# A nanobody on the strands and helix of Streptomyces flavodoxin

The surface covered by this nanobody took in several beta strands, one side of a helix and the adjoining loops of a Streptomyces flavodoxin. All structures and binding outcomes described here were computed, and none was measured in the lab.

Target sequence: MTGKTGKVLVTYGTTNGSTAQIAEAIAEVLRKDGLTVEALPARSVTSVSPYDAVVVGGGLYAGRWHKDARRFVRRHHRGLAERPLWLFSSGPLDASAAERDIPPVPGVRKAMTELDANEHVTFGGCLEEVRRDGWPG

Starting nanobody: EVQLVESGGGLVQAGGSLGLSCSASGLTVAFSDNGWYRQAPGKQREFVARIGFLGSKKYADTVKGRFTISRDNAKNTVYLQMNSLKPEDTAVYYCSSRGLRNEDYWGQGTLVTVSS

A model of the two together, with the target as the first chain:
Amino acid sequence: MTGKTGKVLVTYGTTNGSTAQIAEAIAEVLRKDGLTVEALPARSVTSVSPYDAVVVGGGLYAGRWHKDARRFVRRHHRGLAERPLWLFSSGPLDASAAERDIPPVPGVRKAMTELDANEHVTFGGCLEEVRRDGWPG
Amino acid sequence: EVQLVESGGGLVQAGGSLGLSCSASGLTVAFSDNGWYRQAPGKQREFVARIGFLGSKKYADTVKGRFTISRDNAKNTVYLQMNSLKPEDTAVYYCSSRGLRNEDYWGQGTLVTVSS
């Protein structure tokens, strides 16, 4: 047990809710390990300044991150560049997404480079993929 | 105080296997990017393997297919399984961790010697 607990934002852009379910699963894993975590729709987040670290996710629609995730990154660009950042994508991908590291789509790759994001992971919509140990690389 | 302690090093013959462990205290490995680096005598420290916060894994080309990084969150420990060892794998192996605030920590290292 540490004497300090980090505050993490897990935020997401989604049309149909599957990305939100993945975001909530990530948040639960982090909460079980003692972090204070808010899982919020990206359009509802007004500032990233209260958070020590940020996870941003978006559903993939026609090969692009959901617009709310793209707009969130644009809107909060400076604040995100000042914090540890992780990105994820989700969508109705084939089963191979669960078994290997699928690279980010071009727009997300650009955001990773510009913001110096630590990691990007593509989920195929299976909540077991949020399990940390044994995650396919 | 954050502490990373490597163990499992030793002398092994070429073709053999060895498992390294990195026990962390003051830091939760589940919320960290964790890695292994190595330094052979007279050489610069080089990347070996890394397991990310969300679980993605990356390996140096020289060890890919032979080494496997993993972690056990319940034990707060990161592992490096090394198979098909070669004399050029001889080095001091260092555990590294990067926390949620991008702070970097290093262990003191464990020596692996691979004899031909």

Residues are numbered sequentially along each chain, without an antibody numbering scheme. Each step applied one or more swaps to the template, meaning the best design up to that point.

At the start, the binder's CDR2 loop made backbone hydrogen bonds to target Glu119, while its Phe53 and Leu54 lay against target Trp86. Phe31 in CDR1 and Leu100 in CDR3 both rested on target Leu35.

## CDR1 and CDR2 across the helix and strands

Step 1 swapped the binder's Leu54 to His, and the predicted consequence for complex formation was a loss. Leucine had packed against target Trp86, Glu119 and Val121, whereas the variant could not be placed with confidence. A polar ring probably suited this largely nonpolar spot less well.

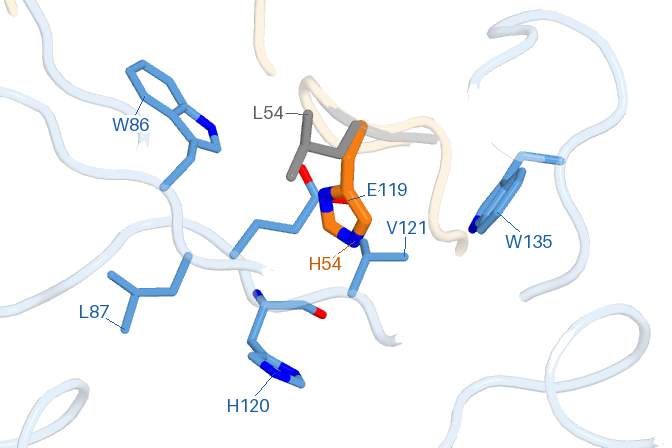
Leu54 to His, laid onto the template's pose near target Trp86, Glu119 and Val121, with the old side chain gray, the new one orange and target residues blue. The close-ups each come from a single predicted structure, whose polar contacts are dashed; some don't hold up in repeat predictions, and the text doesn't count them.

In step 2, predicted binding after swapping the binder's Phe31 to Thr was far better than the template's. Phenylalanine had leaned on target Leu35; threonine lay against Leu30 and Asp33 of the target helix and hydrogen-bonded to that aspartate. The pose shifted, and binder Leu54 now reached target Ile26. A small side chain bearing both a methyl and a hydroxyl appeared to match the helix's mix of nonpolar and acidic groups. This variant became the template.

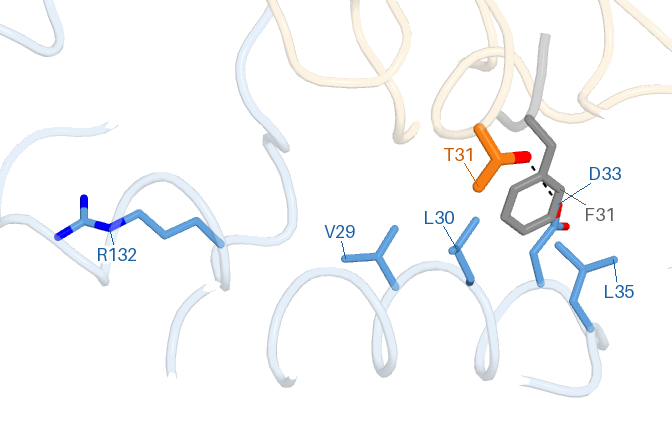
Phe31 to Thr, with target Val29, Leu30, Asp33 and Leu35.

Step 3, binder Leu54 to Tyr, was predicted to be highly unfavorable for binding. Tyrosine lost target Ile26 but added contacts with Leu87, His120, Phe123 and Trp135, including a hydrogen bond to the Leu87 backbone. The extra contacts did not explain the loss, though the long, rigid side chain may have fitted poorly.

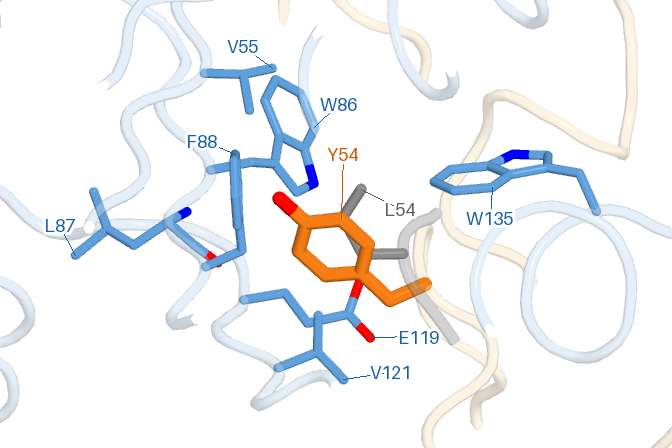
Leu54 to Tyr, with target Trp86, Leu87, Val121 and Trp135.

Given binder Arg50 to His in step 4, the variant was expected to fall short of the template. Arginine had only grazed target Asn118, and histidine made no lasting contact, although binder Arg101 gained a hydrogen bond to the backbone of target Thr5. These small changes left the decline unexplained.

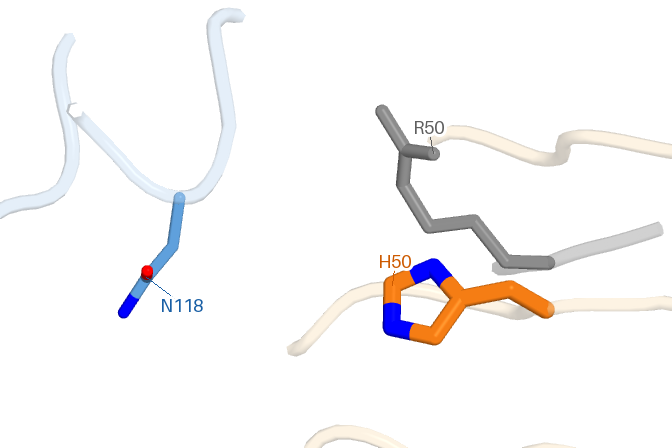
Arg50 to His, with target Asn118.

## CDR2 and CDR3 against the surrounding loops

Step 5 combined binder Leu54 to Phe, Gly55 to Arg and Arg101 to Tyr, for a large predicted loss in complex formation. Phe54 kept leucine's contacts and added target Phe123. Arg55 gave up glycine's backbone hydrogen bond to target Glu119 and formed a salt bridge with target Asp133, close to the like-charged Arg132. Tyr101 traded a salt bridge with target Asp52 for packing on Lys4, Gly6, Asp52 and Ala53 and a hydrogen bond to the Gly6 backbone. The lost bond to Glu119 may have mattered, but the three effects could not be separated.

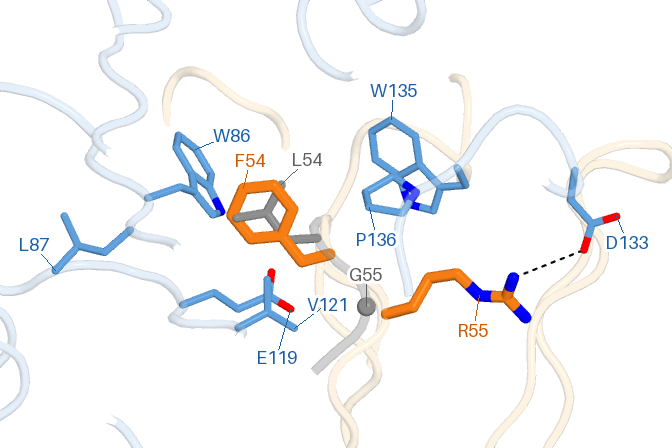
Leu54 to Phe and Gly55 to Arg, with target Trp86, Glu119, Asp133, Trp135 and Pro136.

After step 6, binder Arg50 to Glu, Leu100 to Ala and Arg101 to Lys, modelled binding was far worse than the template's. No reliable complex emerged. Alanine removed most of the side chain that had covered target Leu35 and Trp86, and glutamate reversed a charge facing an acidic region. Either could have contributed, as could lysine's different reach toward target Asp52.

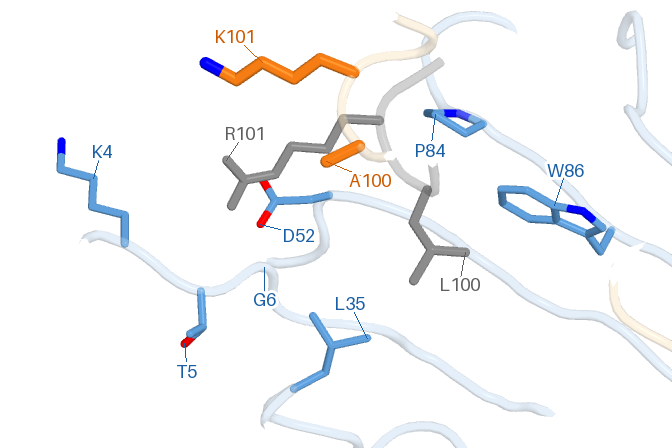
Leu100 to Ala and Arg101 to Lys, laid onto the template's pose near target Leu35, Asp52 and Trp86.

Step 7, binder Asn102 to Lys, was computed to be unfavorable for binding. Lysine still packed on target Pro84 but lacked asparagine's hydrogen bond to target Asn118. A new bond from binder Arg101 to the target's Thr5 backbone evidently did not compensate, suggesting that the short amide was the better match.

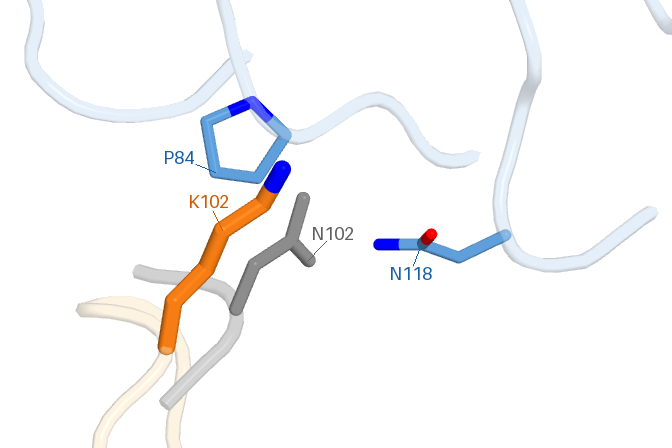
Asn102 to Lys, with target Pro84 and Asn118.

With binder Asp33 to Asn, Gly55 to Ala and Ser56 to Arg, the step 8 variant was expected to fall far short of the template. Its position on the target was uncertain. In the template, binder Asp33 had hydrogen-bonded to target Trp86, and Gly55 and Ser56 had both bonded to target Glu119. Larger side chains may have disturbed that closely fitted turn, though no swap was isolated.

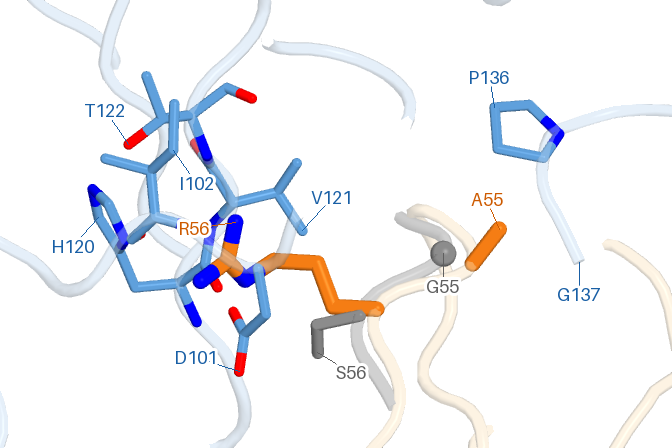
Ser56 to Arg and Gly55 to Ala, laid onto the template's pose near target His120, Val121 and Pro136.

## The face around target Trp86

Step 9 swapped binder Thr31 to Lys, Gly55 to Phe and Leu100 to Arg, and the predicted consequence was a large loss. The model found no convincing placement. Together the swaps removed the hydroxyl bonded to target Asp33, added bulk to the turn at target Glu119 and put a charge where leucine had met target Leu35 and Trp86. Any of these could have been responsible.

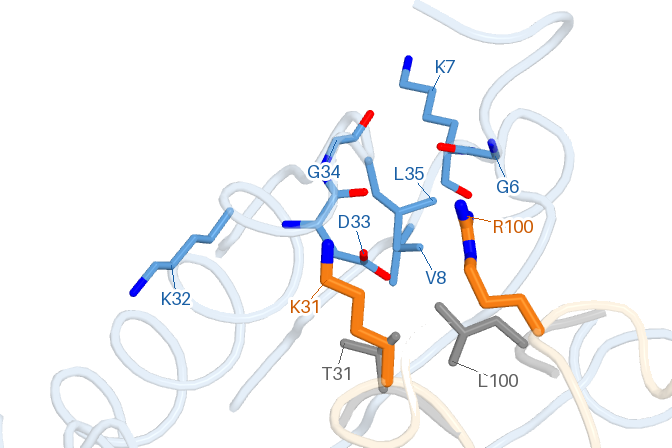
Leu100 to Arg and Thr31 to Lys, laid onto the template's pose near target Val8, Asp33 and Leu35.

In step 10, predicted binding after binder Leu100 to Ile was better than the template's. Both residues packed on target Leu35 and Trp86, so the contacts alone did not account for the gain. Isoleucine is similarly nonpolar but branches closer to the backbone, which may have improved the fit or steadied the loop. The template now carried Thr31 and Ile100.

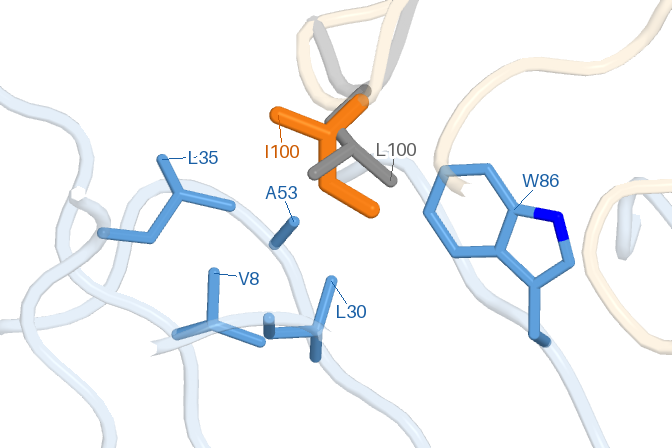
Leu100 to Ile, with target Leu30, Leu35 and Trp86.

Step 11, binder Leu54 to Phe on its own, was predicted to be highly unfavorable for binding. Phenylalanine touched the same target residues as leucine: Ile26, Trp86, Glu119, Val121 and Trp135. Elsewhere, hydrogen bonds from binder Ala30 to target Trp135 and from binder Asp33 to target Trp86 disappeared, while binder Asn73 gained one to the target's Gly134 backbone. The ring seemed to be accommodated at its neighbors' expense.

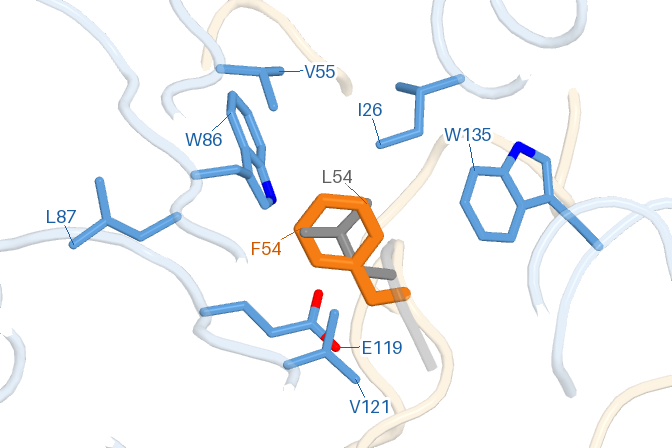
Leu54 to Phe, with target Ile26, Trp86, Val121 and Trp135.

Given binder Ile51 to Arg in step 12, the variant was expected to roughly equal the template. Isoleucine had rested on target Gly137, while arginine merely brushed Asp133, Gly134 and Trp135. Binder Ile100 picked up target Ala53, and binder Ala30 lost its bond to target Trp135. Position 51 appeared peripheral, and the swap was not kept.

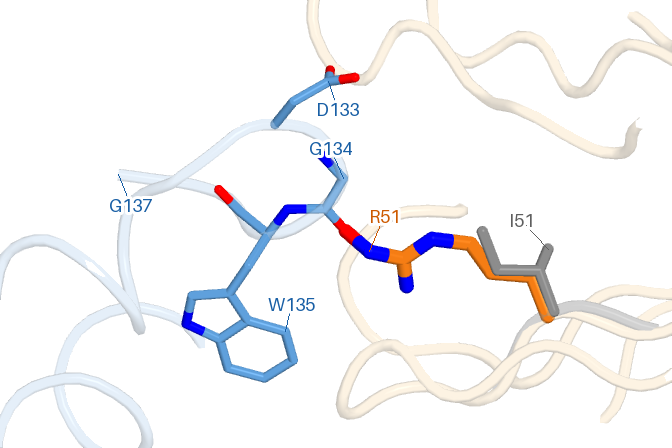
Ile51 to Arg, with target Asp133, Gly134, Trp135 and Gly137.

## The rim at target Asp33 and Asp52

Step 13 joined binder Thr28 to Ser, Asp33 to Glu and Arg101 to Phe, for a predicted gain in complex formation. Ser28 kept the hydrogen bond to target Asp33, with less packing. Binder Glu33 only skimmed target Asn118, losing aspartate's bond to Trp86 but also its closeness to the like-charged Glu119. Phe101 exchanged the salt bridge with target Asp52 for packing across Gly6, Val8, Leu35, Asp52 and Ala53. Meanwhile, binder Thr31 reached target Val29, and Ile100 moved from target Leu35 to Leu30.

Broader nonpolar coverage and reduced repulsion were both plausible causes, and no single swap could be credited. All three entered the template.

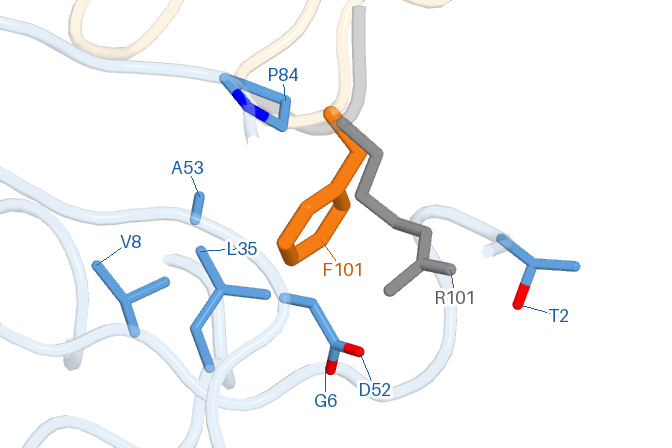
Arg101 to Phe, with target Gly6, Val8, Leu35, Asp52 and Ala53.

## CDR2 along target Glu119

Step 14 tried binder Leu54 to Phe in this new template, and modelled binding was worse than the template's. The ring added target Phe88 and Phe123 to leucine's contacts, but binder Phe53 lost target Ile26. As in step 11, extra bulk here seemed to unsettle another part of the interface.

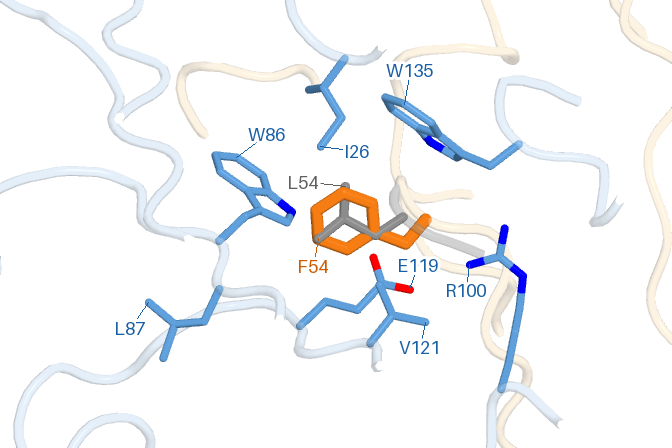
Leu54 to Phe, with target Ile26, Trp86, Glu119, Val121 and Trp135.

Step 15, binder Leu54 to Asn, was computed to be highly unfavorable for binding. The variant had no dependable pose. Asparagine is close to leucine in shape but polar, so the space among target Ile26, Trp86, Val121 and Trp135 apparently called for nonpolar character as well as the right size.

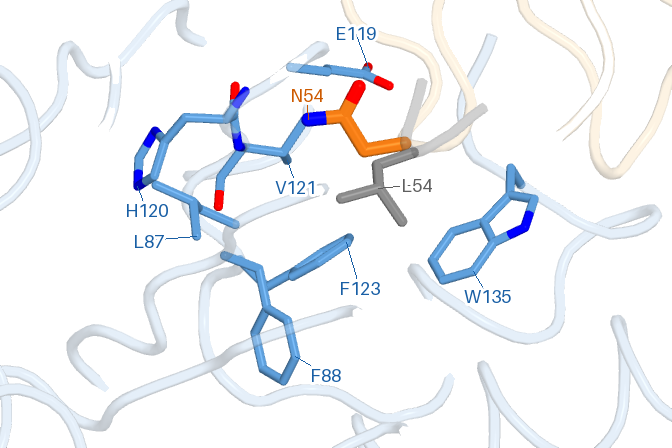
Leu54 to Asn, laid onto the template's pose near target Glu119, Val121, Phe123 and Trp135.

Given binder Ile51 to Leu, Gly52 to Asn and Ile100 to Glu in step 16, the variant was expected to fall well below the template. It could not be positioned reliably. Ile51 had made no lasting contact, Gly52 had just touched target Glu119, and Ile100 had packed on target Leu30 and Trp86. A charge on that nonpolar patch and crowding near Glu119 were both possible causes.

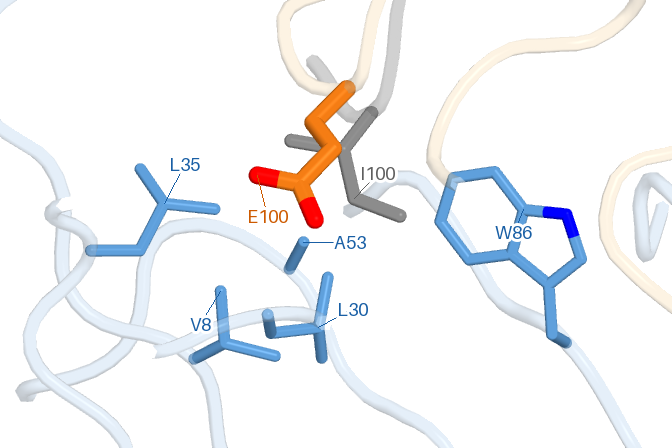
Ile100 to Glu, laid onto the template's pose near target Leu30, Leu35 and Trp86.

Step 17 swapped binder Phe53 to Leu, Ser56 to Ala and Asn102 to Asp, and the predicted consequence was a large loss. Leu53 kept target Trp86 but no longer reached Ile26 or Leu30. Ala56 lacked serine's side-chain hydrogen bond to target Glu119, and Asp102 held neither target Pro84 nor Asn118. The backbone bonds from positions 53 and 56 to Glu119 survived, suggesting that they could not make up for the combined side-chain losses.

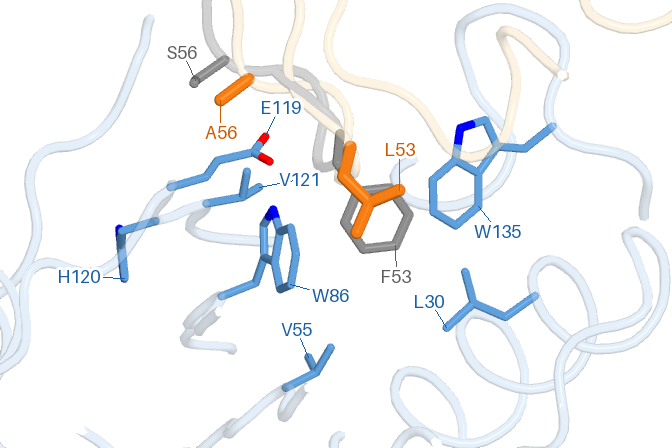
Phe53 to Leu and Ser56 to Ala, with target Leu30, Trp86 and Glu119.

In step 18, predicted binding after binder Gly52 to Asp was far worse than the template's. Where glycine had left room, the new carboxylate pressed against the like-charged target Glu119. Binder Phe53 lost target Ile26 and its backbone bond to Glu119, and binder Leu54 lost target Trp86. Binder Glu33 came to rest on Trp86, also close to Glu119, and a new salt bridge from binder Arg50 to Glu119 did not rescue the variant. Crowding and repulsion probably displaced the loop.

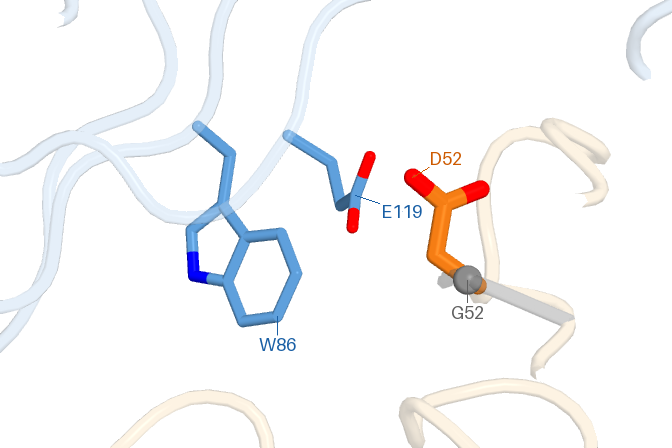
Gly52 to Asp, with target Trp86 and Glu119.

## The complete interface

The best design overall came from step 13 and carried Ser28, Thr31, Glu33, Ile100 and Phe101. It was predicted to bind far better than the starting nanobody, with a confidently modelled interface.

Final nanobody: EVQLVESGGGLVQAGGSLGLSCSASGLSVATSENGWYRQAPGKQREFVARIGFLGSKKYADTVKGRFTISRDNAKNTVYLQMNSLKPEDTAVYYCSSRGIFNEDYWGQGTLVTVSS

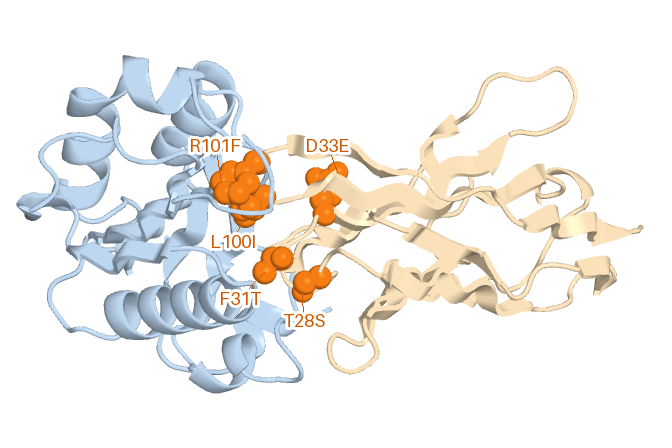
The whole final complex, with the target pale blue, the binder pale orange and side chains that differ from the start as orange spheres.

## What this target wants from a binder

The predictions favored a nonpolar core over target Ile26, Leu30, Trp86 and Val121, supplied by binder Phe53, Leu54 and Ile100. Position 54 had the firmest evidence: leucine outperformed both polar and aromatic replacements, even those making more contacts. At position 100, isoleucine was preferred to leucine.

Beside that core, the predictions favored a compact CDR2 turn, with binder residues 53 to 56 making backbone hydrogen bonds to target Glu119 and Ser56 adding its hydroxyl. Along the helix they favored small hydroxyl side chains facing target Asp33, most clearly Thr31, and at position 102 an amide bonded to target Asn118. Phe101 over target Val8, Leu35 and Ala53 was supported only together with Ser28 and Glu33.

The swaps to avoid, by these predictions, were rings or polar groups at binder position 54, an acid in place of Gly52, histidine at 50 and lysine at 102. Enlarging Gly55, or shrinking or charging position 100, also accompanied large predicted losses, though only in combination with other swaps.